The surface this antibody covers is a largely acidic stretch of helix, together with a neighbouring polar loop and a few hydrophobic side chains. It belongs to a DUF4844 domain-containing protein from Mucilaginibacter sp. All structures and binding outcomes here are predictions, with no measurements behind them.

The target sequence: MKSLFTLMFIAVMTTVCAQEQSTMKVNPDARQKLSQFIQQSKFDGEPNTSFNGLSNPKLKPQLNALLNLAAKDFLATVSMHPTEKKFQDNIKKGLDRFNTYADELDTEDKERICHYFEELMDCVGLQSSNGLLNKWI

The starting antibody Fv: VH: QVKLVESGGGVVQPGRSLRLSCEASGFTVGSYGSHWVRQAPGKGLEWVAVIRLDESNKYYADSVKGRFTISRDNSKNTVFMQMDSLRAEDTAVYYCHRGHADILSGKDYWGQGTLVTVSS VL: DIQMTQSPSTLSASVGDRVTITCRASQSIDDQLAWYQQKAGKAPKLLIYKASKLKSGVPSRFSGSGSETDFTLTISSLQPDDVATYYCQQMLKYPLTFGQGTKVEIK

Modelled complex:
């Protein structure tokens, strides 16, 4: 009786431990790039692109603050055992914060938000959001 | 209108180098992910490399890693691929492809390809 | 690396036939799959993205379905213009691997 439950328990714990051992190599300048991202003005119209600023410009301070929270989540992950999964969890959490504004964001706004998350991925060298950006947009 | 034009292909001996160019027009090349995809004669498509919006972020297929280097010159609106230590199995048509970094869309732009032949 | 296994390698069918091409991923790729058409001597063209979304301008006889590991491209009524090689590509993580291709011919 004990051996069957012990084997099931060990198998579950072994699987969890294997997932937590997926260490990611982070870009050497990740902290500097994330700090620069936090300092940048965001959601300005961008000449020579399709983005002409937010559909509701009054949201600019709130949405900028949400991107900076996501950057701070990335900074914390860089400092403590970085893994692809932890950065992807940071993306999920960061995108979820925007859901409060979903009815006020048009397609162009949502695309620009996702491009900001792609910029955060590039700061740390995360190769994939594991489909999270495509699910959210 | 978005256009991609590859150049720099040719016939070279094994162990030699070539530099491919992909000149973009109708968009700013640094605003999108740029990919190289190759196709050996009579074979399927093989993804080779990407350079992301942040040009320090470059990723390669294992078959070319350490030998090929993707790069970008924003002032020329051009993506490059430096191909060193070429092998016979690198013989292919090389396509430049404007793709995405992570988000998928219905936008899809390819060049016409440039042929690289590696033979003695 | 995520392997993409595409079948069949070659398919012959008559004009008007329903054609089905399958693509299997070695691990879950969610819906992060594209289908391409390539005619001889030309660059590939996107048909389907996100497994089931039809690119603008692609004929409605093309459709895509599936998720996770098993995906299908369907041509509801094969036309002469559909003679080509078809490729799937997973778009989830690098390297962005292609299937081996399916050559579609008319009998």
């Amino acid at each position: 009786m004990k051996s069957l439950f012990t084997l099931m328990f060990i198998a579950v714990m072994t699987t969890v431990c294997a997932q937590e051992q997926s260490t990611m190599k982070v870009n050497p300048d990740a902290r500097q790039k994330l700090s620069q991202f936090i300092q940048q003005s965001k959601f300005d119209g961008e000449p020579n692109t399709s983005f002409n600023g937010l559909s509701n410009p009054k949201l600019k301070p709130q949405l900028n603050a949400l991107l900076n929270l996501a950057a701070k989540d990335f900074l914390a992950t860089v400092s403590m055992h970085p893994t692809e999964k932890k950065f992807q969890d940071n993306i999920k959490k960061g995108l979820d914060r925007f859901n409060t504004y979903a009815d006020e964001l048009d397609t162009e706004d949502k695309e620009r938000i996702c491009h900001y998350f792609e910029e955060l991925m590039d700061c740390v060298g995360l190769q994939s959001s594991n489909g999270l950006l495509n699910k959210w947009i | 209108q978005v256009k991609l034009v590859e150049s720099g292909g040719g016939v070279v001996q094994p162990g030699r180098s070539l530099r491919l160019s992909c000149e973009a027009s109708g968009f700013t090349v640094g605003s999108y992910g740029s990919h190289w995809v190759r196709q050996a004669p009579g074979k399927g498509l093989e993804w080779v490399a990407v350079i992301r919006l942040d040009e320090s972020n470059k990723y390669y297929a294992d078959s070319v890693k350490g030998r090929f280097t993707i790069s970008r010159d924003n002032s020329k609106n051009t993506v490059f691929m430096q191909m060193d230590s070429l092998r016979a199995e690198d013989t292919a048509v090389y396509y430049c492809h404007r793709g995405h970094a992570d988000i998928l869309s219905g936008k899809d732009y390819w060049g016409q390809g440039t042929l690289v032949t590696v033979s003695s | 690396d995520i392997q993409m296994t595409q079948s069949p390698s070659t398919l012959s069918a008559s004009v008007g036939d329903r054609v089905t091409i399958t693509c299997r991923a070695s691990q879950s790729i969610d819906d992060q799959l594209a289908w391409y058409q390539q005619k001889a001597g030309k660059a590939p063209k996107l048909l389907i993205y996100k497994a089931s979304k039809l690119k603008s301008g692609v004929p409605s006889r093309f459709s895509g379905s599936g998720s996770e590991t098993d995906f299908t491209l369907t041509i509801s009524s094969l036309q002469p213009d559909d003679v080509a090689t078809y490729y799937c590509q997973q778009m989830l993580k690098y390297p962005l691997t292609f299937g081996q291709g399916t050559k579609v011919e008319i009998k």

Numbering runs sequentially along each chain. Antibody residues are marked heavy or light, and all others belong to the target.

At the start, heavy CDR-H2 gathers around Asp122 and Lys33, while CDR-H3 lies against Glu118, Ser129 and Leu133. The light chain meets the stretch from Gln127 to Lys135. Each trial mutates the running best and is compared with it.

## Trial 1: heavy 34 and 106

Is predicted binding worse or better with heavy S34T and G106D? Neither; it is about unchanged. These positions make no steady target contact before or after. Heavy Ala101 and Asp102 lose some packing, at no evident cost, and the starting design remains the running best.

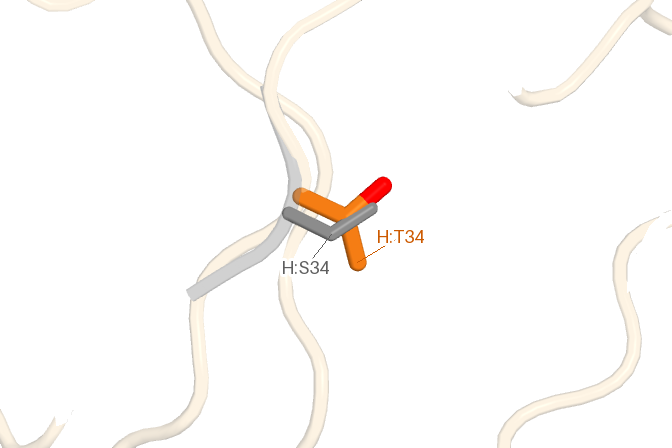
Heavy S34T, with the old side chain gray and the new one orange; target residues, blue in close-ups, are too distant to appear. Only one of the repeated predictions is pictured each time, with dashes for its possible hydrogen bonds; the text counts only contacts that most of the models share.

## Trial 2: heavy 52 and 102, light 93

Up, down or flat: where does predicted binding go after heavy R52G, heavy D102L and light K93I? Far down. Heavy Arg52 normally forms a salt bridge with Asp122, and heavy Asp102 hydrogen-bonds to Ser129. Glycine and leucine cannot supply those side-chain bonds, but the variant has no reliable modelled placement, so the cause stays uncertain.

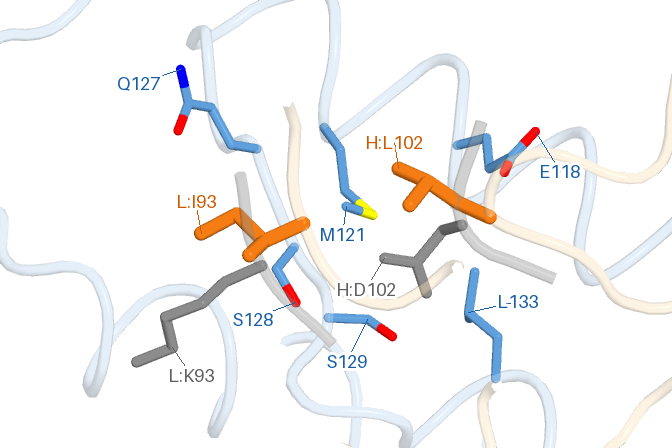
Heavy D102L and light K93I, with target Glu118, Met121, Ser128 and Ser129.

## Trial 3: light 32 and 92

Is the variant with light Q32F and L92F expected to bind worse? Yes, much worse. Light Gln32 hydrogen-bonds to Asn134, whereas its replacement rests against Gly131. Light Leu92 touches Asn130 and bonds to Ser128 through its backbone, and phenylalanine keeps neither contact. One or both rings may be too bulky for this polar stretch.

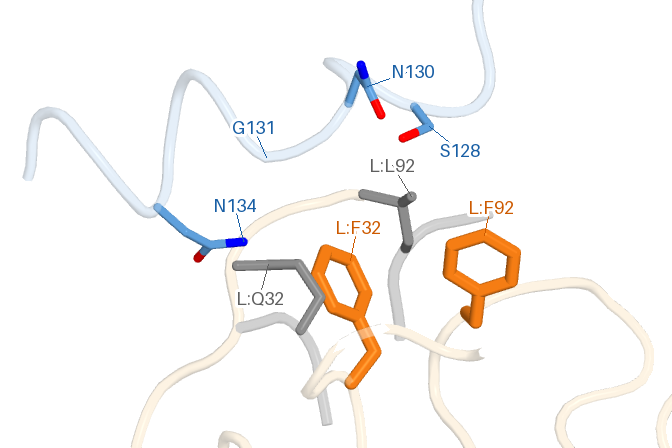
Light Q32F and L92F beside target Ser128, Asn130, Gly131 and Asn134.

## Trial 4: heavy 59, light 32 and 94

Is binding lost with heavy Y59A, light Q32T and light Y94T? Yes, predicted binding declines steeply. In the running best, both tyrosines lie against Gln127 and light Gln32 reaches Asn134. The shorter replacements may fall short of these partners, though no dependable complex emerges to confirm it.

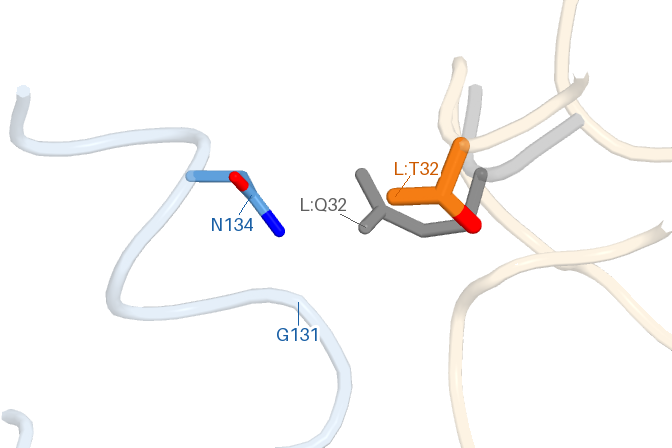
Light Q32T, laid onto the earlier design's pose, near target Gly131 and Asn134.

## Trial 5: heavy 52 and 53

Do heavy R52N and L53A make a better, worse or equivalent binder? A far worse one, by prediction. Heavy Leu53 only grazes Asp122, while heavy Arg52 pairs with its charge, which neutral asparagine cannot do. The salt bridge is the likelier loss to matter, but the mutations come together and the variant's position is unresolved.

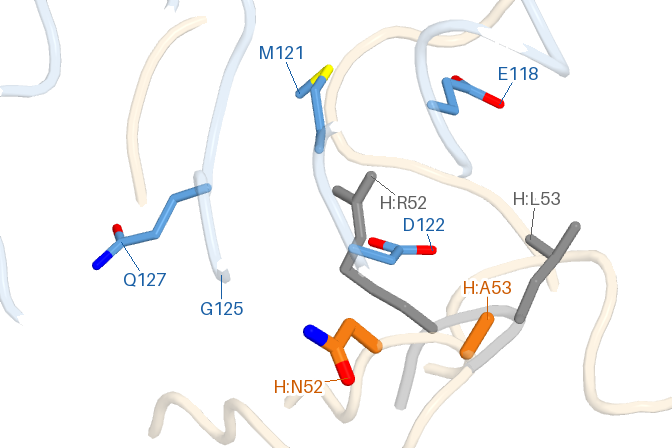
Heavy R52N and L53A, with target Glu118, Met121, Asp122 and Gln127.

## Trial 6: heavy 54, 101 and 102

Is modelled binding worse or better with heavy D54R, A101T and D102S? Much worse. Heavy Arg54 finds a salt bridge with Asp29, but puts a positive charge beside Lys33, the old aspartate's partner. Heavy Thr101 gains a hydrogen bond to Glu118, while heavy Ser102 gives up the bonds to Ser129. Repulsion and lost bonds plausibly outweigh the gains.

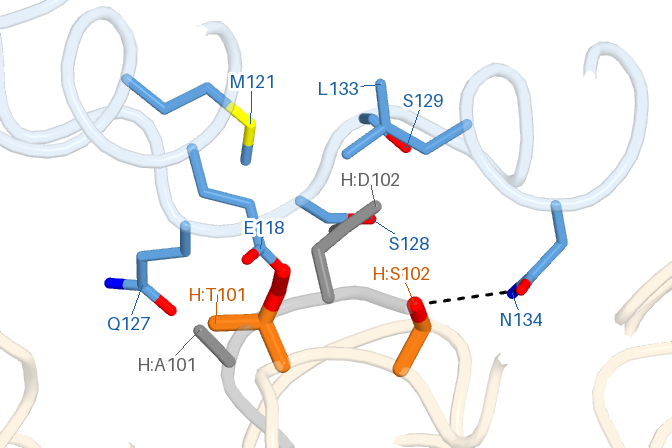
Heavy D102S and A101T among target Glu118, Met121, Ser129 and Asn134.

## Trial 7: heavy 54 and 101, light 93

Does computed binding go up, go down or stay flat after heavy D54E, heavy A101N and light K93S? Down. Heavy Glu54 keeps the bridge to Lys33, but heavy Ser56 loses its bond to that lysine, perhaps because the longer acid shifts the loop. Heavy Asn101 only brushes Glu118, where alanine sat closely. Light position 93 has no steady contact either way.

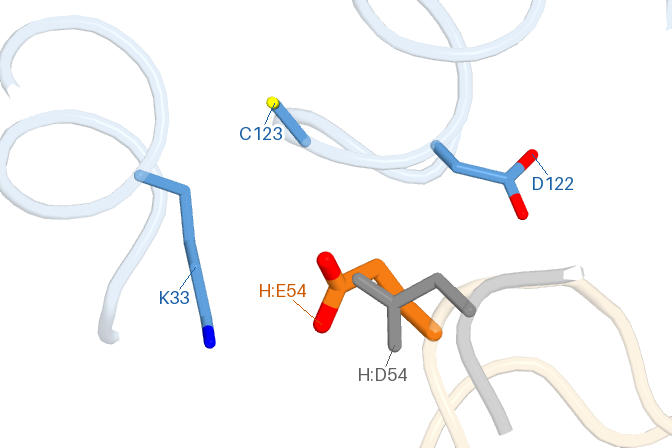
Heavy D54E next to target Lys33, Asp122 and Cys123.

## Trial 8: heavy 103, light 96

Is the variant with heavy I103F and light L96Y predicted to bind worse? No, better. Heavy Phe103 retains isoleucine's packing against Cys114, Glu118 and Leu133, leaves His115, and reaches Glu111, Asn134 and Ile137. The ring seems to fill this partly hydrophobic patch more fully. Light Tyr96 makes no steady target contact, though it could help indirectly. Both mutations join the running best.

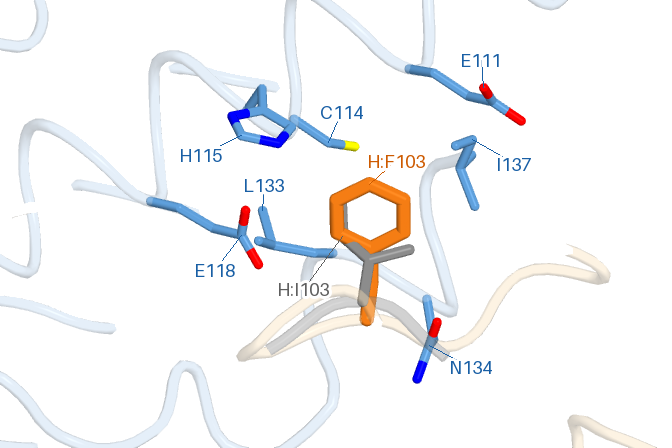
Heavy I103F, with target Glu111, Cys114, His115, Leu133 and Ile137.

## Trial 9: heavy 53 and 103

Is binding lost with heavy L53T and F103R? Yes, it is predicted to decline. Heavy Arg103 forms a salt bridge with Glu118 but abandons Leu133 and Ile137, and heavy Thr53 loses leucine's contact with His115 and its backbone bond to Asp122. Even on an acidic surface, a new charge pair apparently cannot repay these losses.

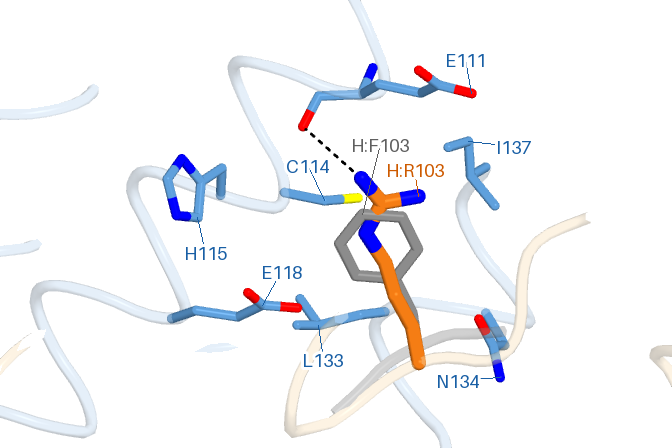
Heavy F103R, with target Cys114, Glu118, Leu133 and Ile137.

## Trial 10: heavy 106, light 91 and 93

How do heavy G106E, light M91A and light K93R rate: better binder, worse binder or equivalent? A better predicted binder. Where lysine had no steady partner, light Arg93 bridges to Glu84, lies against Ser128 and hydrogen-bonds to Asn130. Its broad charged tip suits several partners at once, but the other two mutations, though off the target, may contribute. Light Asp31 also takes over from light Gln32 in bonding to Asn134. All three mutations are carried forward.

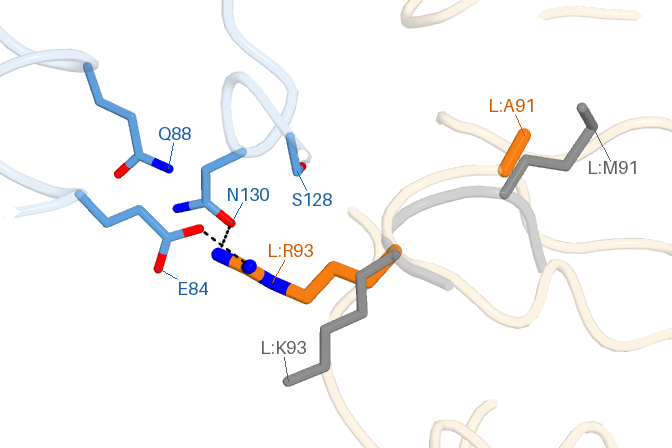
Light K93R and M91A, with target Glu84, Gln88, Ser128 and Asn130.

## Trial 11: heavy 52 and 102

Is predicted binding worse or better with heavy R52P and D102E? Far worse. Proline removes the charge that pairs with Asp122 and may distort CDR-H2, while glutamate may be too long for aspartate's place beside Ser129. Without a trustworthy bound structure, both explanations remain inferences.

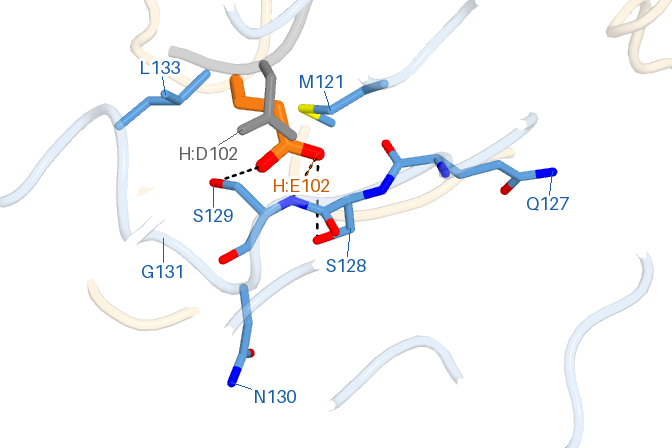
Heavy D102E near target Met121, Gln127, Ser129 and Leu133.

## Trial 12: heavy 54 and 103

Up, down or flat: what is expected of binding after heavy D54S and F103I? Down. Heavy Ser54 reduces the Lys33 salt bridge to a hydrogen bond. Heavy Ile103 regains His115 but no longer reaches Glu111 or Ile137. This fits a preference for an acid at the first position and a ring at the second, without separating the two.

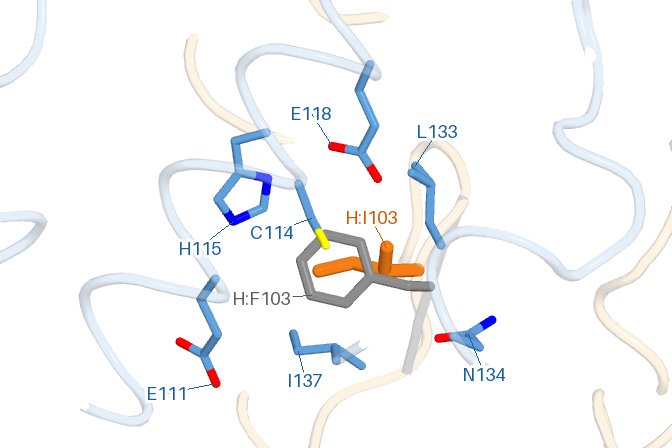
Heavy F103I, with target Glu111, Cys114, His115 and Ile137.

## Trial 13: heavy 59 and 102

Will the variant with heavy Y59H and D102Q bind worse? Yes, worse in the prediction. Heavy His59 still rests on Gln127. Heavy Gln102 bonds to the target backbone at Gln127 and Ser129 but loses the bond to the Ser129 side chain, which suggests that the short, charged aspartate fits better. Heavy Ser56 also lets go of Lys33.

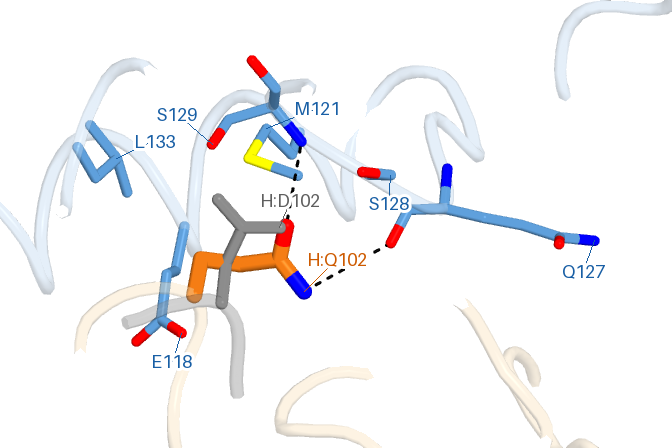
Heavy D102Q beside target Glu118, Gln127, Ser128 and Ser129.

## Trial 14: heavy 53 and 103, light 93

Is binding lost with heavy L53V, heavy F103Y and light R93V? No, predicted binding is roughly preserved. Heavy Tyr103 covers much the same patch as phenylalanine and adds a hydrogen bond to His115. Heavy Val53 loses contact with Glu118, and light Val93 loses Glu84 and Asn130. Either the gains offset the losses, or light Arg93 matters less than its contacts suggest. The running best stays.

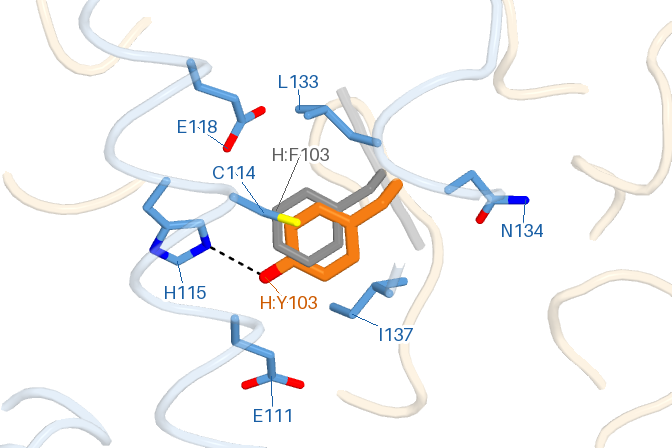
Heavy F103Y, with target Glu111, Cys114, His115, Leu133 and Ile137.

## Trial 15: heavy 32, light 30 and 92

Do heavy Y32F, light D30Y and light L92I give a better, worse or equivalent binder? About equivalent, as modelled. Light Ile92 keeps leucine's contacts with Ser128 and Asn130, and light Tyr30 settles against Asn130, which aspartate only skimmed. Heavy Tyr32 has just marginal contacts to lose. None of these mutations is kept.

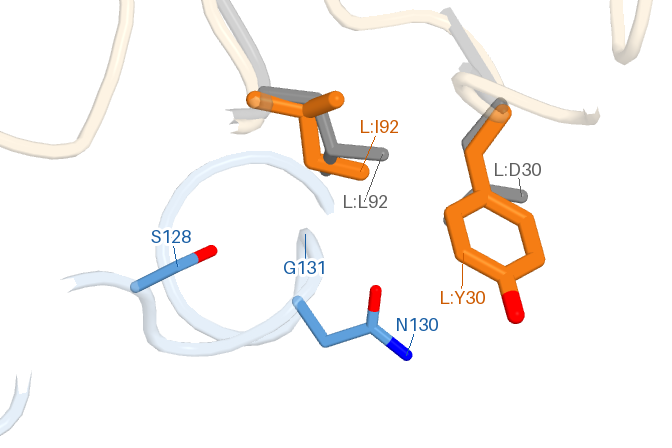
Light L92I and D30Y near target Ser128, Asn130 and Gly131.

## What the target wants

The best design overall comes from trial 10 and is predicted to bind better than the start. It carries heavy I103F and G106E with light M91A, K93R and L96Y.

Its sequence: VH: QVKLVESGGGVVQPGRSLRLSCEASGFTVGSYGSHWVRQAPGKGLEWVAVIRLDESNKYYADSVKGRFTISRDNSKNTVFMQMDSLRAEDTAVYYCHRGHADFLSEKDYWGQGTLVTVSS VL: DIQMTQSPSTLSASVGDRVTITCRASQSIDDQLAWYQQKAGKAPKLLIYKASKLKSGVPSRFSGSGSETDFTLTISSLQPDDVATYYCQQALRYPYTFGQGTKVEIK

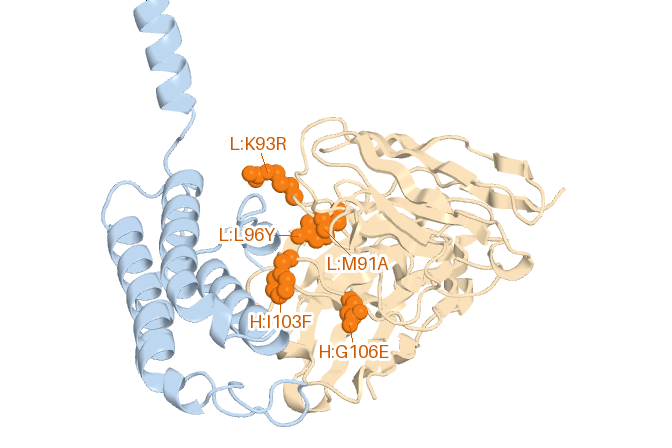
The final complex, with the target pale blue, the binder pale orange and side chains that differ from the start as orange spheres.

Because every trial combines mutations, preferences at single positions are inferred. The predictions favor a heavy-chain core of Arg52 against Asp122, Asp54 against Lys33 and Asp102 against Ser129, since every variant replacing one of these three fares worse. They also favor phenylalanine or tyrosine at heavy 103, spread across Cys114, Leu133 and Ile137.

Around that core, they favor keeping the rings at heavy 59 and light 94 against Gln127, glutamine at light 32 beside Asn134, and leucine or isoleucine at light 92. Arginine at light 93 can reach Glu84 but appears replaceable. The changes to avoid, on these predictions, are neutralizing or lengthening the core's charged side chains, placing a positive charge beside Lys33, giving up the ring at heavy 103, and putting phenylalanines at light 32 and 92 together.